The target, an R3H domain-containing protein from a Chloroflexota bacterium, had this sequence: MKSEKALPFAAPEPAAAGKAAKGNGPKNILPFGINRVRLEESISRMRLPVNVVSDLKEADLLMTSKSHYRRESQVLRDAELKGIPIYVVRSDKTSQMEQALANIYRVEEHSDSVALALMETEKAIEEIKRSGQMVELSPQNAFIRRLQHQLAEKYNLVTRSTGKAPRRRVRILAGDGEARR

The starting design was a 72-residue minibinder: MKKTYSEEEIQSLLRKFYRLYRKGKGDSDSDDFVLFLFLLLVAIKRGNRSLVFRLISILERMVEKEEEEEEE

The site was largely helical. The binder's second helix lay across a nonpolar patch that included target P85, Y87, V107 and F143, while its third helix met target A115, L118, L147 and L151. Charged target residues, among them E80, D112, E122, R146, E153 and K154, offered salt bridges around these patches. All structures and binding outcomes here were computed, with no laboratory measurement. Each design was compared with its parent, the best design up to that point.

The first replacement was F38S, in the binder's second helix, where the phenyl ring had rested against target L61, P85 and I104. What we saw on introducing it was looser predicted binding. The binder shifted, S38 touched target V107 instead, and binder L41 lost target P85. Serine was probably too small and polar to fill the ring's nonpolar space.

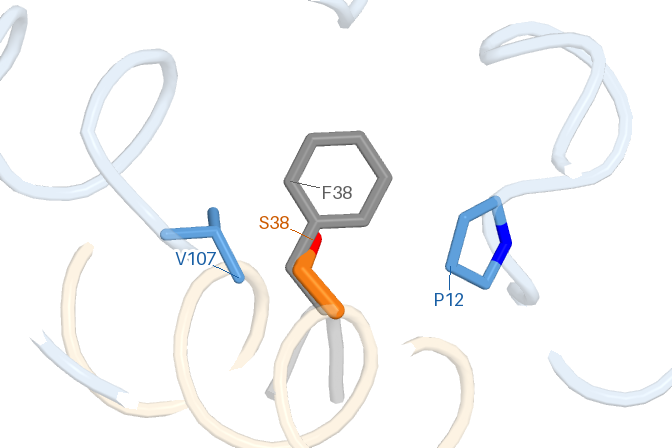
F38S near target P12 and V107, with the old binder laid onto the new pose, the old side chain gray, the new one orange and target residues blue. The close-ups each come from a single predicted structure, whose polar contacts are dashed; the description keeps to bonds found in a majority of the models.

The next design combined R22S, L35I and K65R. Binder R22 had formed salt bridges with target E72 and E80, L35 had touched target N103, V107 and F143, and K65 had paired with target E153. Binding was evaluated for the set, which hurt it in the prediction. No reliable pose emerged. Losing the arginine's charge was a plausible cause, but the three effects could not be separated.

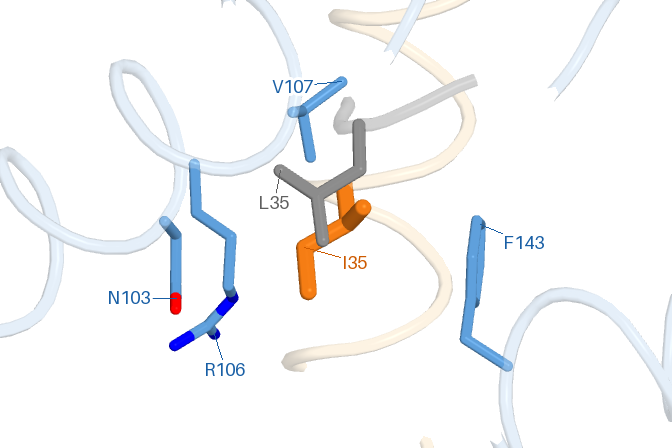
L35I beside target N103, R106, V107 and F143.

V34I, F38Y and L51V followed. Binder V34 had leaned on target Y87, F38 on the patch around target P85, and L51 on target A115. With these in place, the binder was predicted to underperform the parent by a wide margin, and its placement was uncertain. Burying a tyrosine hydroxyl can be costly, and branching close to the backbone can strain a helix, so several explanations remained open.

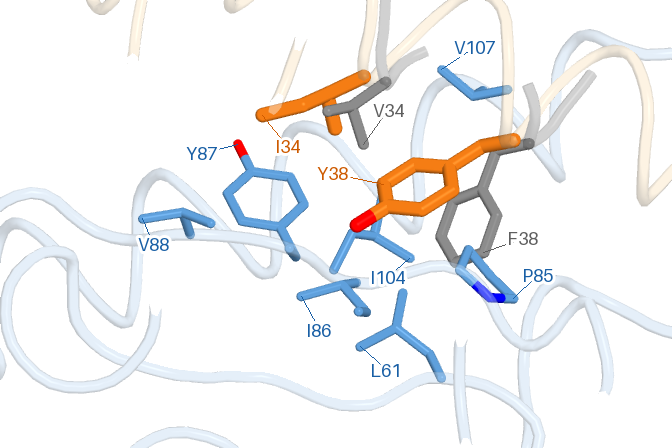
F38Y and V34I among target L61, P85, Y87, I104 and V107.

R54L changed a third-helix arginine that had lain along target L118, M119 and E122, forming a salt bridge with the glutamate. This replacement seemed to help predicted binding. The pose shifted, and L54 settled against target L118 and L151. A nonpolar side chain between two leucines was apparently worth more than the salt bridge, which may have been weakened by exposure to water. The design became the parent.

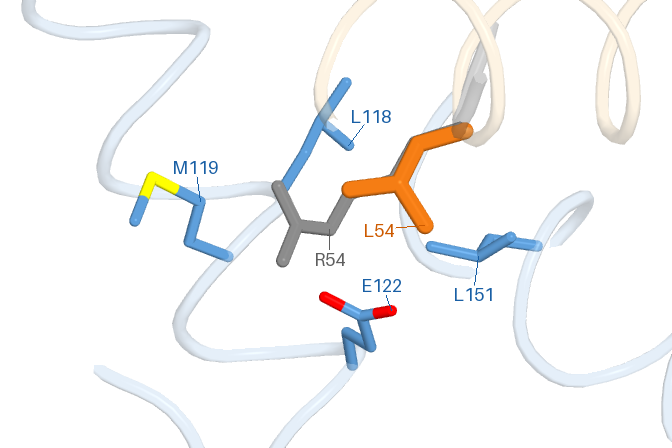
R54L with target L118, M119, E122 and L151.

G26I altered a binder loop residue that had made no lasting contact with the target. With it, the binder was expected to bind about as tightly as before. I26 also stayed clear of the target, which probably explained the indifference, although contacts changed elsewhere, including a new salt bridge from binder D29 to target K66. The parent was kept.

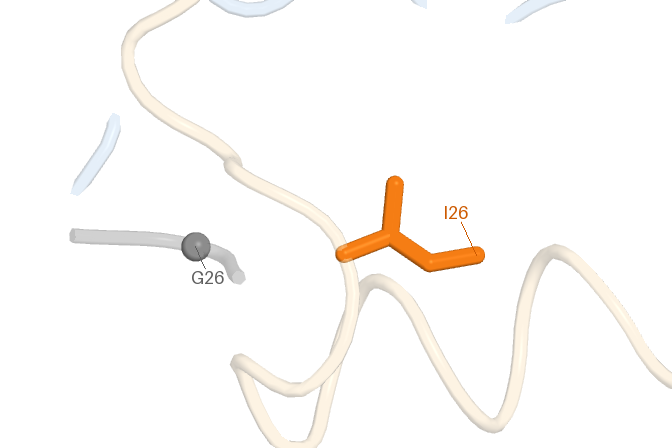
G26I, with the old binder laid onto the new pose and no target residue close enough to draw.

R22N, L39A and M62A came together. Binder R22 had paired with target E72 and E80, L39 had covered target V107, S111 and V114, and M62 had touched target Q150. What they produced was far weaker predicted binding, with no dependable model of the complex. Each shortened a contacting side chain, so the loss may have reflected missing charge, missing packing or both.

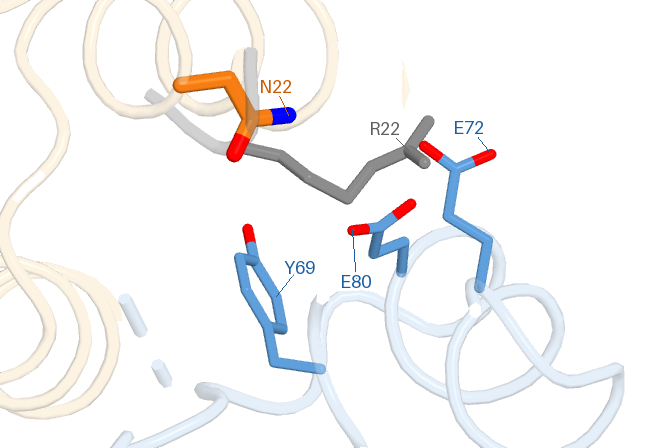
R22N near target Y69, E72 and E80, with the variant laid onto the earlier design's pose.

S57D replaced a third-helix serine that had rested against target K154. On introducing it, we saw essentially steady predicted binding. In a shifted pose, D57 touched and hydrogen-bonded to target Y155, and binder M1 gained contacts. The cost of stripping water from a carboxylate may have offset those gains, and the replacement was not retained.

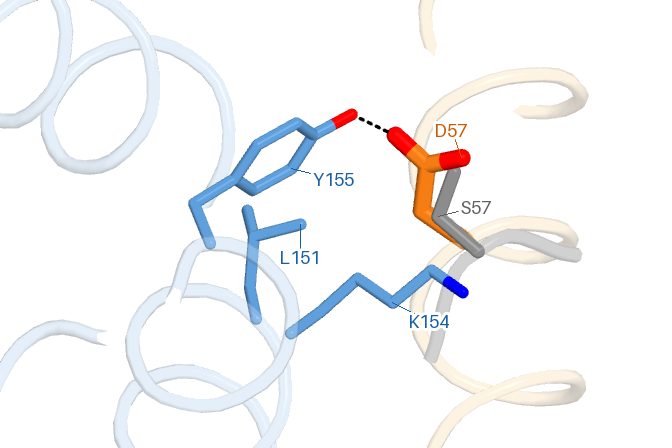
S57D beside target L151, K154 and Y155.

Another design carried Q11N, L51P and E64Y. Of the original binder residues, only L51 had held a steady contact, with target A115. When evaluated, the combination hurt computed binding severely, and the binder could not be placed with confidence. Proline was the likeliest suspect because it breaks a helix's backbone hydrogen bonding, though it was never tried alone.

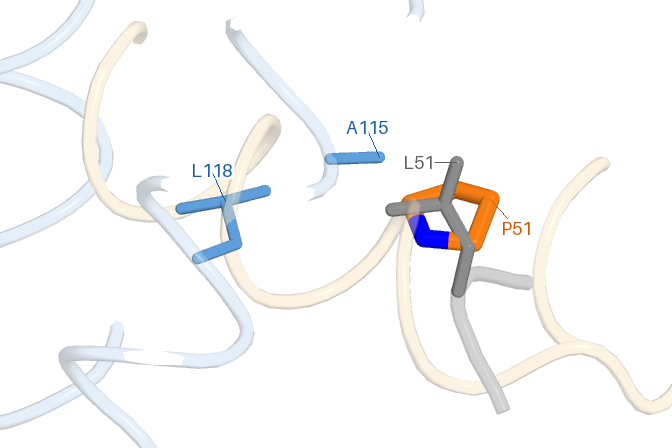
L51P near target A115 and L118, with the variant laid onto the earlier design's pose.

D29E lengthened a binder loop residue that had formed a salt bridge with target R90. With it in place, the binder appeared to match the parent in the prediction. The pose moved, E29 found no steady partner, and binder D31 lost a hydrogen bond to target Y87. These loop contacts probably contributed little, and the parent stayed.

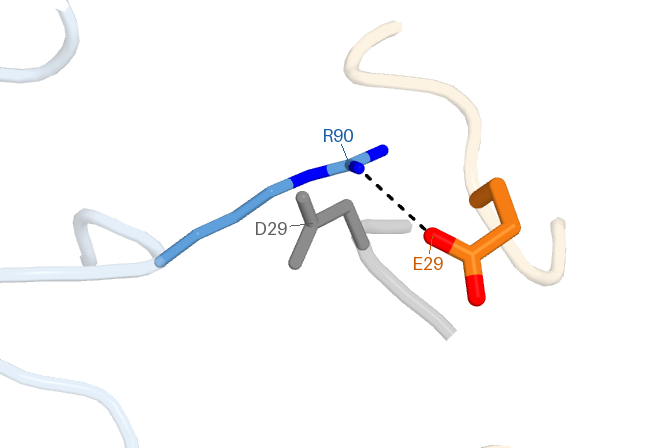
D29E near target R90, with the old binder laid onto the new pose.

F17Y, F36Y and E60L were then combined. Binder F17 had made no steady target contact, F36 had pressed against target F143 and L147, and E60 had paired with target K154. The set seemed to hurt predicted binding greatly, leaving no trustworthy pose. A hydroxyl in a nonpolar patch, a lost salt bridge or a disturbed binder fold could each have contributed.

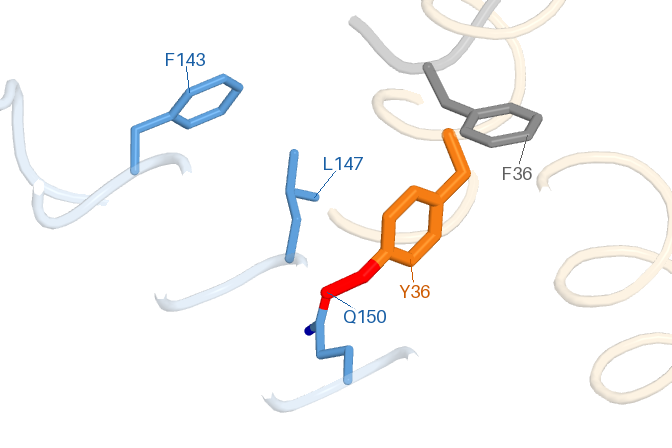
F36Y with target F143, L147 and Q150.

S57L returned to the binder serine beside target K154. With this replacement, the binder was predicted to hold the target more tightly. L57 reached target L151, K154 and Y155, while binder E64 gained a salt bridge to that lysine and binder Y18 and Y21 picked up target I86 and V88. Unlike aspartate, leucine could presumably cover the aromatic ring and the lysine's hydrocarbon stem without burying a charge. This became the parent, carrying R54L and S57L.

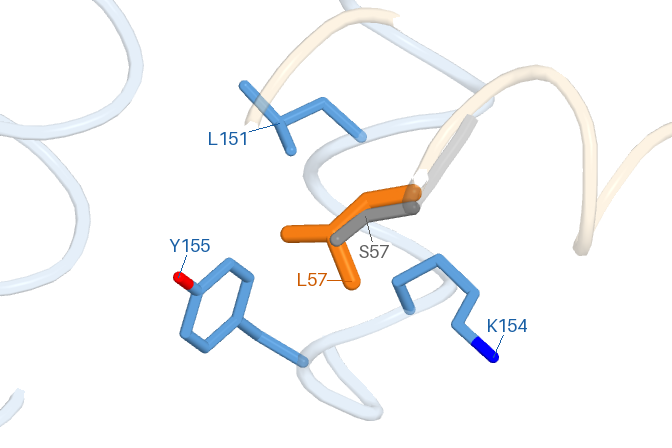
S57L beside target L151, K154 and Y155.

Y18F, L35Y and V42P came next. Binder Y18 had touched target E80 and I86, L35 had sat on target V107 and F143, and V42 had grazed target S111. What they produced was weaker modelled binding. F18 kept only E80, Y35 kept both partners, P42 brushed target E108, and binder R22 lost its salt bridge to target E72. Proline may have distorted the second helix, but its effect was not isolated.

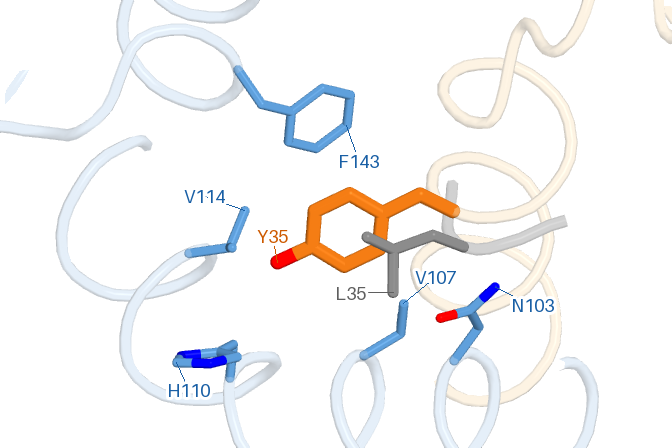
L35Y among target N103, V107, H110, V114 and F143.

K45R changed a second-helix lysine that, in this parent, had no stable target partner. When we introduced it, predicted binding held about steady. R45 only skimmed target G23 and G25, so the exchange of positive side chains probably offered little. It was not carried forward.

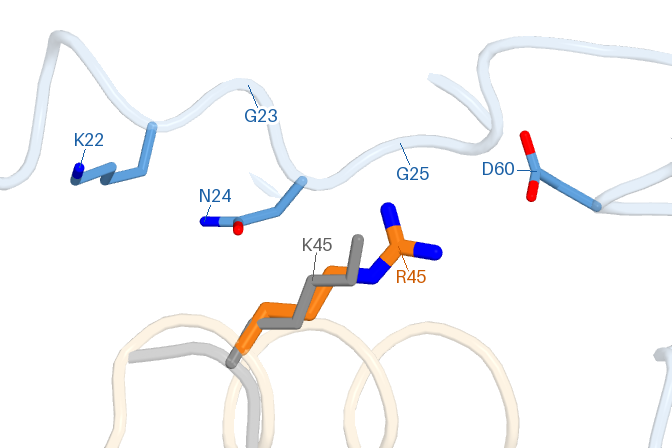
K45R near target K22, G23, N24, G25 and D60.

D27Q, I58T and K65N formed another design. Binder D27 had lacked a steady contact, I58 had nestled among target L118, L147, Q150 and L151, and K65 had lightly touched target Q150 and E153. On evaluation, the set hurt predicted binding badly and yielded no convincing pose. A smaller, polar threonine among leucines was a reasonable suspect, though the other replacements may have shared the blame.

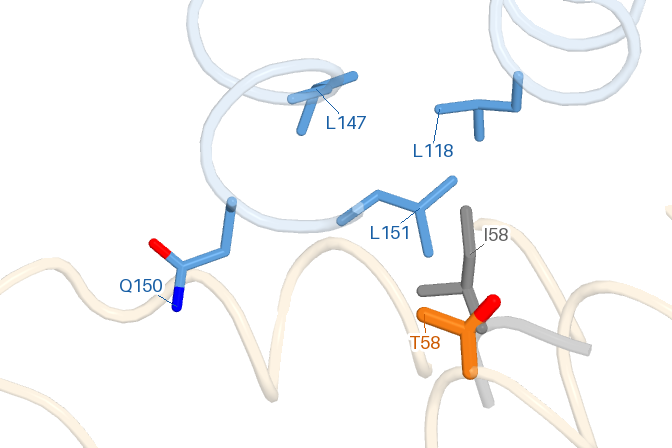
I58T among target L118, L147, Q150 and L151.

S30E, L35M and F36V were made together. Binder S30, in the loop, had no consistent target contact, L35 had touched target V107 and F143, and F36 had met target F143 and L147. With these in place, the binder was predicted to outbind the parent. E30 remained unengaged, M35 traded V107 for target Y87, and V36 kept the ring's partners. As the pose shifted, binder Y18 and Y21 left target I86 and V88 for Y69 and R70, and binder D31 paired with target K66. A flexible methionine beside a smaller valine may have let the helix reseat, but no single replacement could be credited. All three were kept.

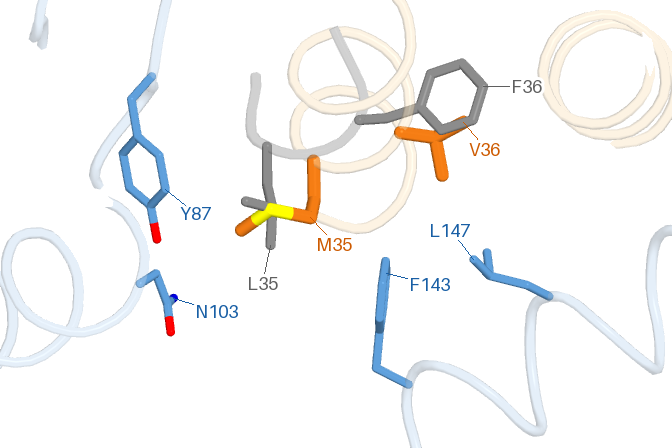
L35M and F36V with target Y87, N103, F143 and L147, the old binder laid onto the new pose.

That design was the overall best, carrying S30E, L35M, F36V, R54L and S57L. It had a confidently modelled interface and was predicted to bind far better than the start. Its sequence was: MKKTYSEEEIQSLLRKFYRLYRKGKGDSDEDDFVMVLFLLLVAIKRGNRSLVFLLILILERMVEKEEEEEEE

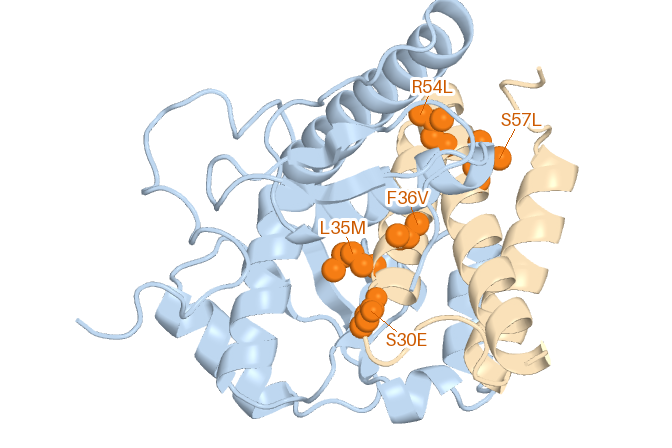
The whole final complex, with the target pale blue, the binder pale orange and side chains that differ from the start as orange spheres.

The predictions favored nonpolar packing from both the second and third helices. The clearest evidence supported leucine at binder positions 54 and 57, against target L118, L151 and Y155, and a large hydrophobe such as phenylalanine at binder 38, over target P85. Less directly, they supported nonpolar residues at binder 35, 36 and 39 around target F143, at 51 against target A115, and at 58 beside target L147.

Around that core, the best model paired binder R22 and R46 with target E80 and D112, binder D32 with target R146, and the third helix's charges with target E153 and K154, although none of these pairs was tested alone. Single replacements at binder 26, 29 and 45 made little predicted difference. The predictions argued against serine at binder 38 and, on evidence from combined replacements only, against helical prolines, hydroxyls in the nonpolar core and removal of the charge at binder 22.